The target is a leucine-rich repeat domain-containing protein from Fontibacillus solani, possibly a single domain of it.

Target sequence: MISVHIPEGVTTIGEAAFHFCENLEYVNIPKSMMHIGRNAFDKCNRLQTITIPSDTISIGEAAFCNKGLQSIEVDENNPYYSSEDGILFNKDKTTLLAYPSQRKRPFYLVPSSVTEIADCDRMADIGQIFIPASVTKIGDDAFLGGIVMSIQTTLRIQARMGTCLIKIKPI

Starting nanobody, numbered sequentially rather than by an antibody scheme: DVQLQASGGGSVQAGGSLRLSCVASQNVNSFHYIGWYRQVPGSQRERVALILKSSTLYAGSVEGRFTISRDNAKNSIYLQMNNLKPEDSAVYYCRALKDRPYWGQGTQVTVSS

All structures here are computed, and the effect of each mutation is inferred from the predicted interface rather than measured.

Design 1 makes the mutation Leu57Val in the binder's CDR2 and ranks about the same as the starting sequence. The leucine rests against target Pro79, whereas the shorter valine keeps no consistent contact with the target. That contact therefore seems to contribute little. The starting sequence remains the parent sequence, on which further mutations are made.

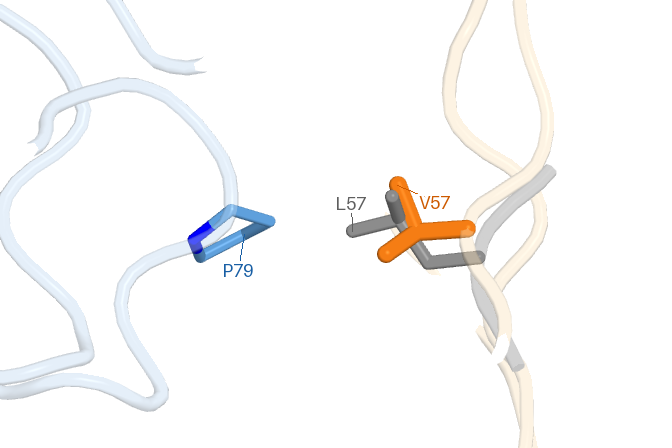
Leu57Val near target Pro79, with the old side chain in gray, the new one in orange and the target in blue. The close-ups each come from a single predicted structure, whose polar contacts are dashed; a bond that most other predictions lack is treated as absent in the text.

Design 2, Leu57Val+Leu97Phe, ranks far worse. In the parent sequence, CDR3 residue Leu97 lies against target Met34 and Asp55, but the variant cannot be placed reliably on the target. Since Leu57Val alone is neutral, suspicion falls on the bulky ring at 97. Neither mutation is kept.

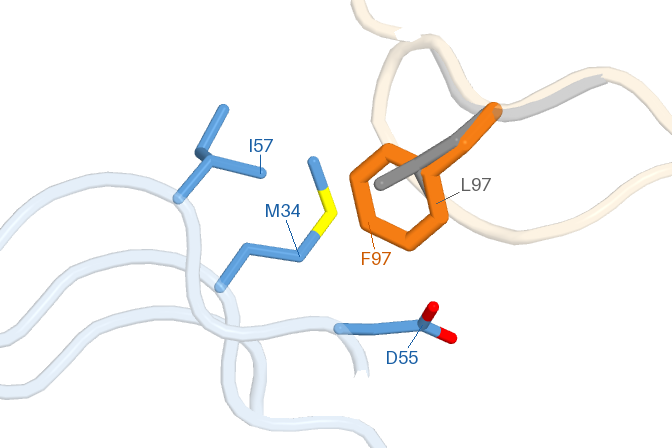
Leu97Phe, overlaid on the parent's pose, with target Met34, Asp55 and Ile57.

Design 3, Tyr33Phe+Ser55Gly, is predicted to be strongly beneficial. In CDR1, Tyr33 touches target Pro79 and Tyr80 and hydrogen bonds to target Asp55. Phenylalanine keeps the ring contacts and gives up the hydrogen bond. The binder's position 55, in CDR2, has no lasting target contact as serine or glycine. Removing the hydroxyl at 33 may suit a largely nonpolar patch, or glycine may relax CDR2, but the two effects cannot be separated. This becomes the parent sequence.

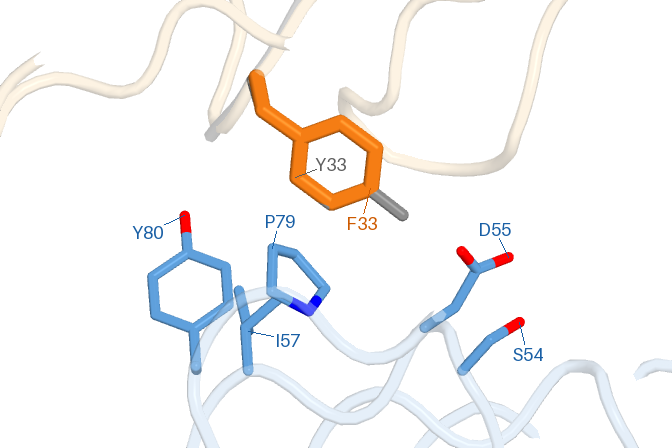
Tyr33Phe with target Ser54, Asp55, Ile57, Pro79 and Tyr80.

Design 4 combines Leu52Phe+Leu97Ile and ranks much worse. CDR2 residue Leu52 normally sits against target Pro79 and Tyr80, and Leu97 against target Met34 and Asp55. Both replacements are hydrophobic, yet no dependable complex is predicted. Shape may matter as well as hydrophobicity, though either mutation could be responsible.

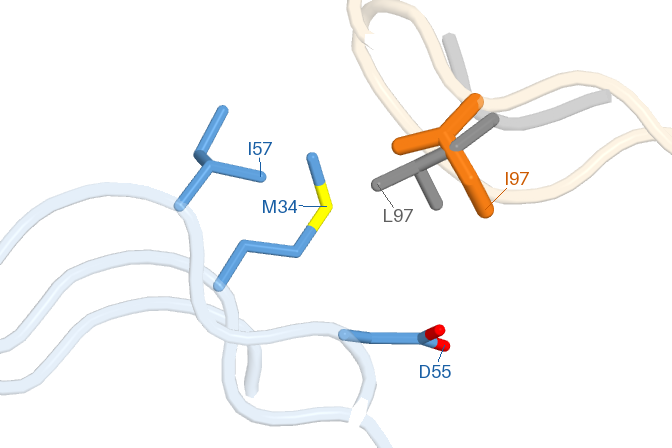
Leu97Ile with target Met34, Asp55 and Ile57.

In design 5, Leu97Arg is predicted to be highly deleterious. Arginine retains the leucine's contacts and adds a salt bridge to target Asp55, while binder His32 gains contact with target Met34. However, binder Phe33 and Leu52 both lose touch with target Tyr80. The long, charged side chain may shift the binder, so that a new salt bridge comes at the expense of more valuable packing.

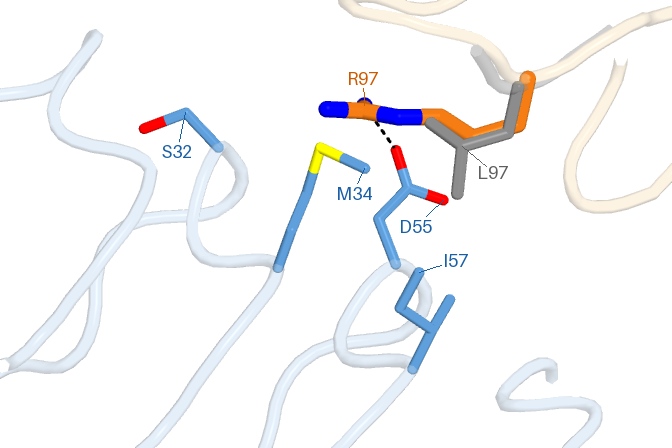
Leu97Arg with target Ser32, Met34, Asp55 and Ile57.

Design 6, Leu52Ser+Arg95Tyr, falls far down the ranking, and its position on the target is uncertain. Serine lacks the nonpolar bulk that Leu52 offers target Pro79 and Tyr80. Tyrosine cannot reproduce the salt bridge between CDR3 residue Arg95 and target Asp55. Either loss could explain the result.

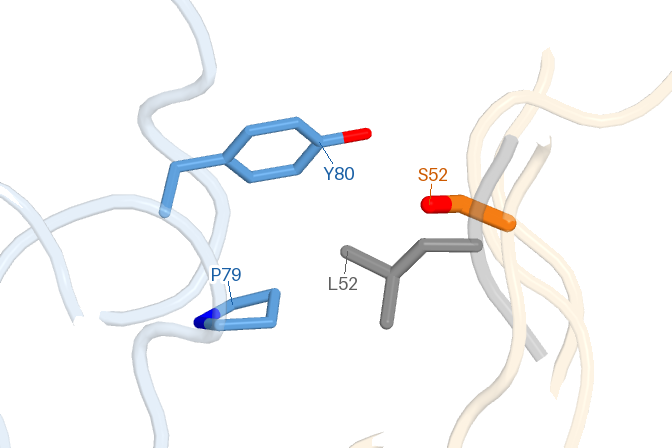
Leu52Ser, overlaid on the parent's pose, with target Pro79 and Tyr80.

Design 7 introduces Asp99Asn in CDR3 and is predicted to be neutral. Both side chains only graze target Thr11 and Met34, so the negative charge appears unimportant at this edge of the interface. The parent sequence keeps Asp99.

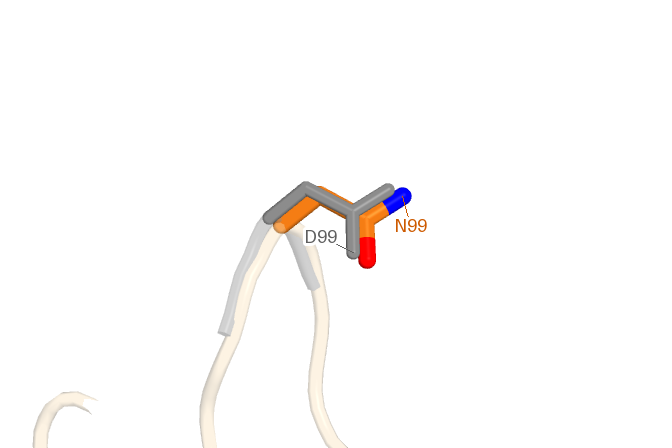
Asp99Asn, with no target residue close enough to draw.

With Leu50Val in CDR2, design 8 ranks better. Leucine lies against target Pro79, while valine makes only marginal contact with it. The contacts do not explain the gain, although a smaller side chain might let the surrounding residues settle more comfortably. Val50 joins the parent sequence.

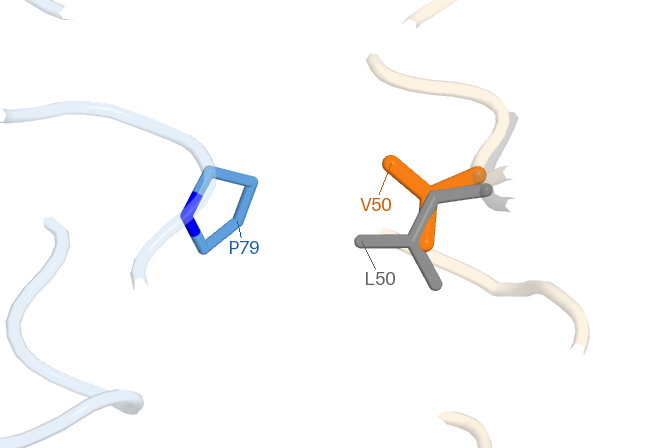
Leu50Val with target Pro79.

Design 9, Arg95Asn+Asp99Asn, ranks far worse and yields no trustworthy model of the complex. Binder Asp99 is peripheral, and its amide was tolerated in design 7. The likelier cause is Asn95, which is too short and lacks the charge to replace arginine's salt bridge with target Asp55.

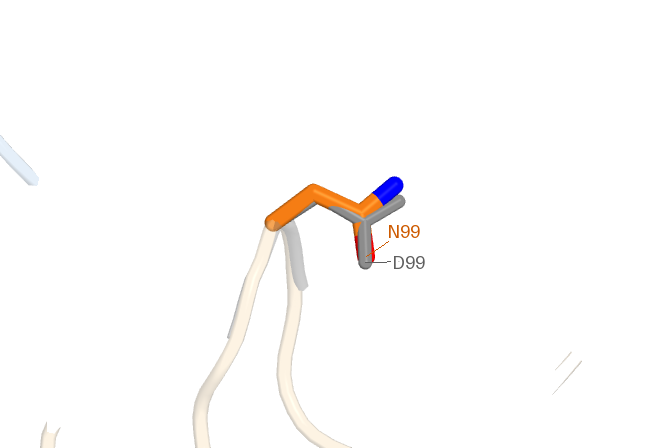
Asp99Asn, overlaid on the parent's pose, with no target residue near enough to show.

For design 10, Leu57Phe+Arg95Ile, the prediction is strongly deleterious. Binder Leu57 touches target Pro79 and Lys91 in the current parent sequence, but the variant has no reliable placement in which to examine the new ring. Isoleucine at 95 removes the charge that pairs with target Asp55, a plausible cause, although Phe57 may contribute.

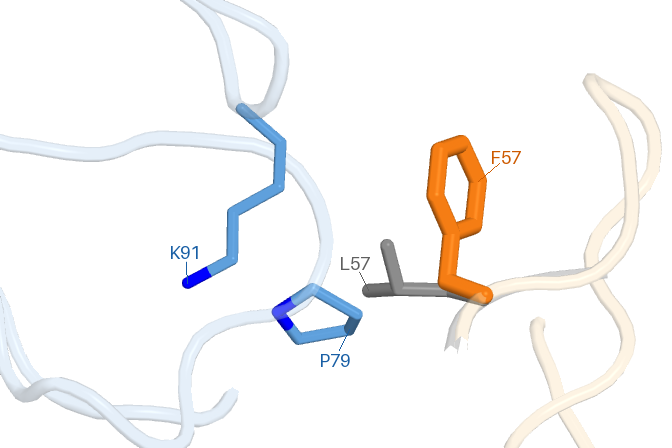
Leu57Phe, overlaid on the parent's pose, with target Pro79 and Lys91.

Design 11, Leu57Val+Asp99Glu, is predicted to be beneficial. Val57 keeps the contact with target Lys91 and lets go of target Pro79, which binder Val50 now meets more fully. Glu99, like the aspartate, only brushes target Thr11 and Met34. The two valines may fit well together, but Leu57Val was neutral in the starting background and Asp99Glu is not tested alone, so the credit belongs to the pair. Both enter the parent sequence.

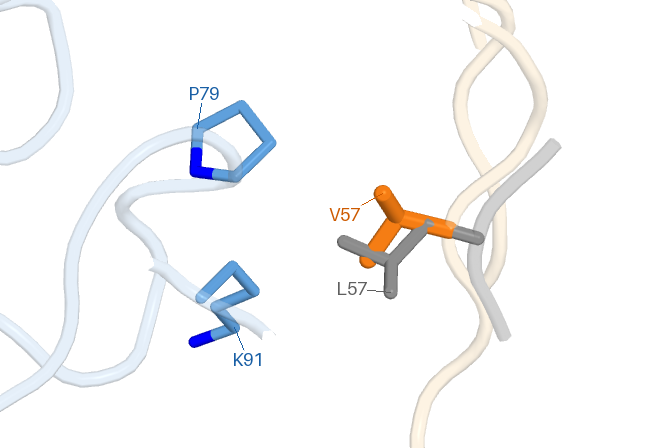
Leu57Val with target Pro79 and Lys91.

Design 12 carries Leu52Tyr+Lys98Arg and ranks much worse. Tyr52 still contacts target Pro79 and Tyr80, and CDR3 position 98 stays at the fringe of target Met34. The losses lie elsewhere: binder framework residues Arg45 and Arg47 give up backbone hydrogen bonds to target Asn77, and Val50 leaves target Pro79. The larger ring may push the binder off this loop, though Arg98 cannot be excluded.

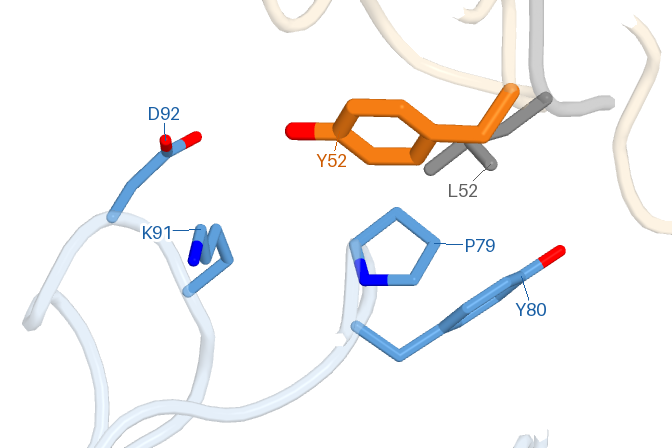
Leu52Tyr with target Pro79, Tyr80, Lys91 and Asp92.

Arg95Tyr alone, in design 13, is predicted to be severely deleterious. The complex can no longer be modelled with confidence. This single mutation supports the reading of designs 6, 9 and 10: aromatic, polar and aliphatic replacements all lack the positive charge that pairs with target Asp55.

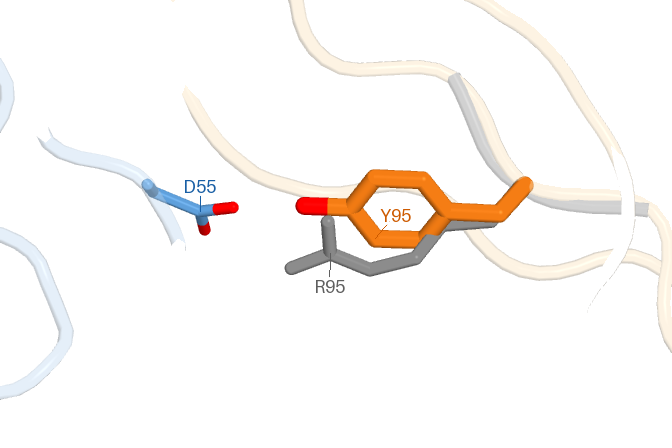
Arg95Tyr, overlaid on the parent's pose, with target Asp55.

Design 14 tests Leu97Phe by itself and ranks far worse. The ring touches target Met34 and Asp55 just as leucine does, but binder Arg47 loses its hydrogen bond to the backbone of target Asn77, and Val50 loses target Pro79. As with arginine at 97, a larger side chain seems to keep its local contacts while disturbing distant ones.

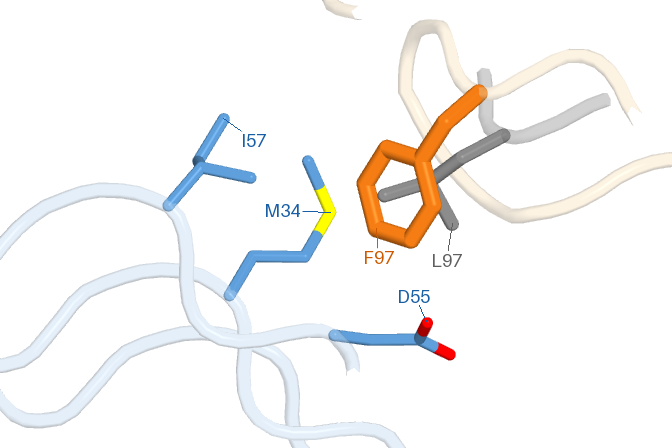
Leu97Phe with target Met34, Asp55 and Ile57.

Design 15, Phe33Ile+Leu52Phe, shows a large drop in rank. Both binder positions still contact target Pro79 and Tyr80. Yet binder Arg45 and Arg47 lose backbone hydrogen bonds to target Asn77, and Arg47 also loses its bond to the backbone of target Glu76. Swapping the aromatic and aliphatic side chains preserves the overall chemistry but apparently not the fit.

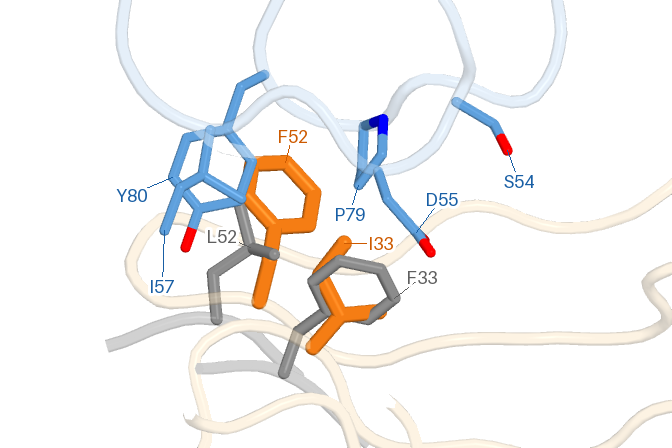
Phe33Ile+Leu52Phe with target Ser54, Asp55, Ile57, Pro79 and Tyr80.

Leu52Phe+Lys98His, design 16, is predicted to be strongly deleterious. Phe52 keeps the leucine's partners, target Pro79 and Tyr80, and His98 is as marginal to target Met34 as lysine was. The backbone hydrogen bonds from binder Arg45 and Arg47 to target Asn77 disappear. Designs 12 and 15 share this loss and also have a ring at 52, which implicates the ring without isolating it.

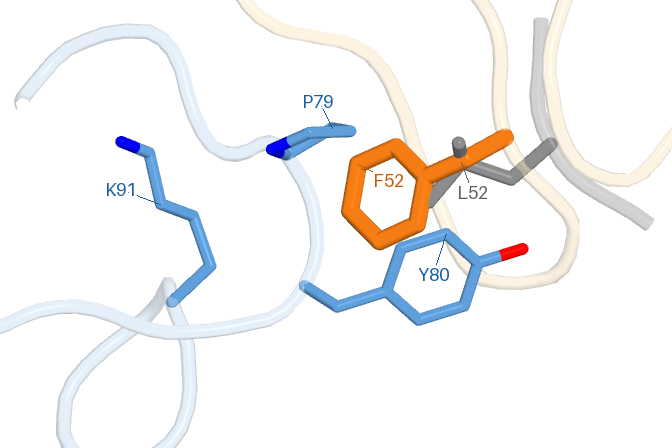
Leu52Phe with target Pro79, Tyr80 and Lys91.

Design 17, Phe33Tyr+Leu97Ile, ranks far below the parent sequence, with no well-defined placement on the target. It restores the hydroxyl to the ring that contacts target Pro79 and Tyr80, and moves the branch point of the side chain facing target Met34 and Asp55. The starting sequence forms a modelled interface with Tyr33, and design 4 also contains Ile97, so isoleucine is a reasonable but unproven suspect.

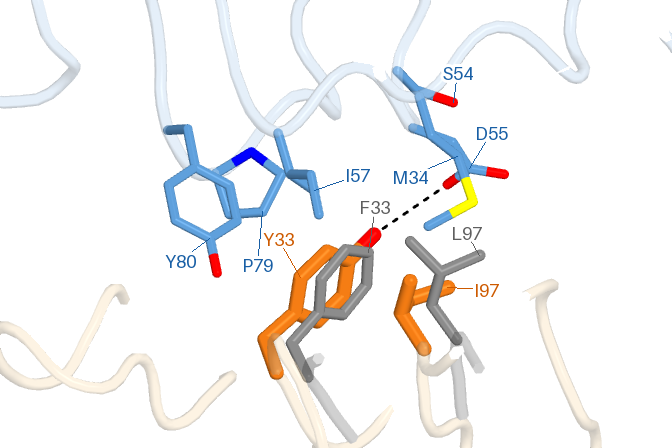
Phe33Tyr+Leu97Ile with target Met34, Ser54, Asp55, Ile57, Pro79 and Tyr80.

In design 18, Leu52Glu ranks much worse. Glutamate retains contact with target Tyr80 but loses target Pro79. A carboxylate is costly to remove from water and is probably a poor partner for these rings.

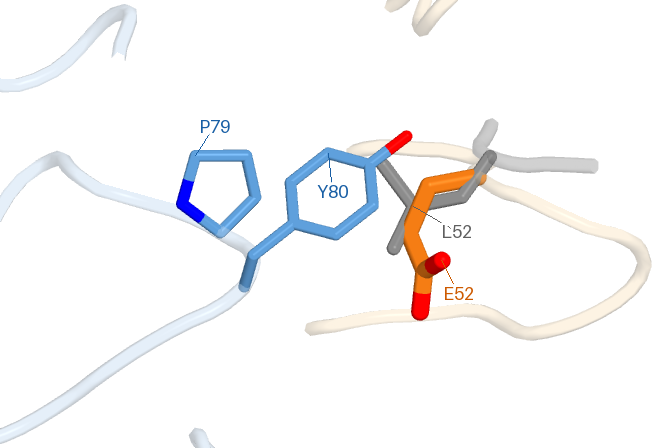
Leu52Glu with target Pro79 and Tyr80.

The best sequence overall is design 11, which carries Tyr33Phe+Leu50Val+Ser55Gly+Leu57Val+Asp99Glu. It ranks far better than the start, and its interface is predicted with confidence.

Final sequence: DVQLQASGGGSVQAGGSLRLSCVASQNVNSFHFIGWYRQVPGSQRERVAVILKSGTVYAGSVEGRFTISRDNAKNSIYLQMNNLKPEDSAVYYCRALKERPYWGQGTQVTVSS

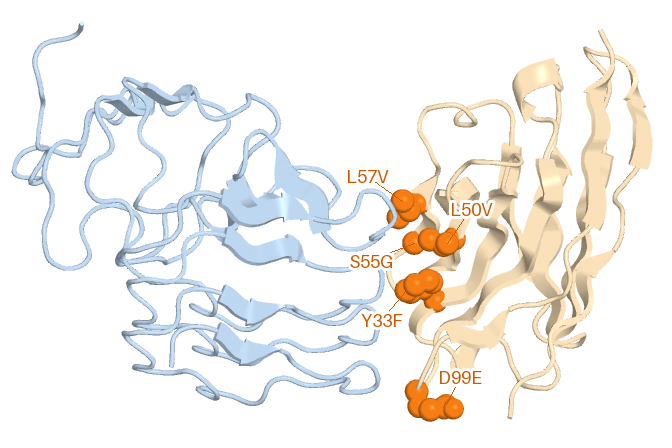
The final complex, with the target in pale blue, the binder in pale orange and the mutated side chains as orange spheres.

Against this target, the predictions favor a binder that closely fits a patch of loops. Target Asp55 calls for the long, positive side chain of binder Arg95, with Leu97 lying against both Asp55 and Met34. Target Pro79 and Tyr80 are best served by nonpolar side chains: Phe33, introduced together with Gly55, and Leu52, with the smaller Val50 alongside Pro79. Binder His32 contacts target Met34 and Ile57 and makes a backbone hydrogen bond to Tyr80, while Arg45 and Arg47 hydrogen bond to the target's Glu76–Asn77 segment. These last binder residues are never mutated, so their importance is inferred from contacts alone. Binder positions 57 and 99 are more forgiving, with valine and glutamate favored as a pair.

The predictions argue against removing the charge at binder position 95, enlarging or charging position 97, and placing an acid at 52. Rings or serine at 52 and isoleucine at 97 also look unfavorable, although they appear only in combinations. A mutation that keeps or adds local contacts can still rank far worse when the binder loses its modelled hold on the target loop from Glu76 to Tyr80.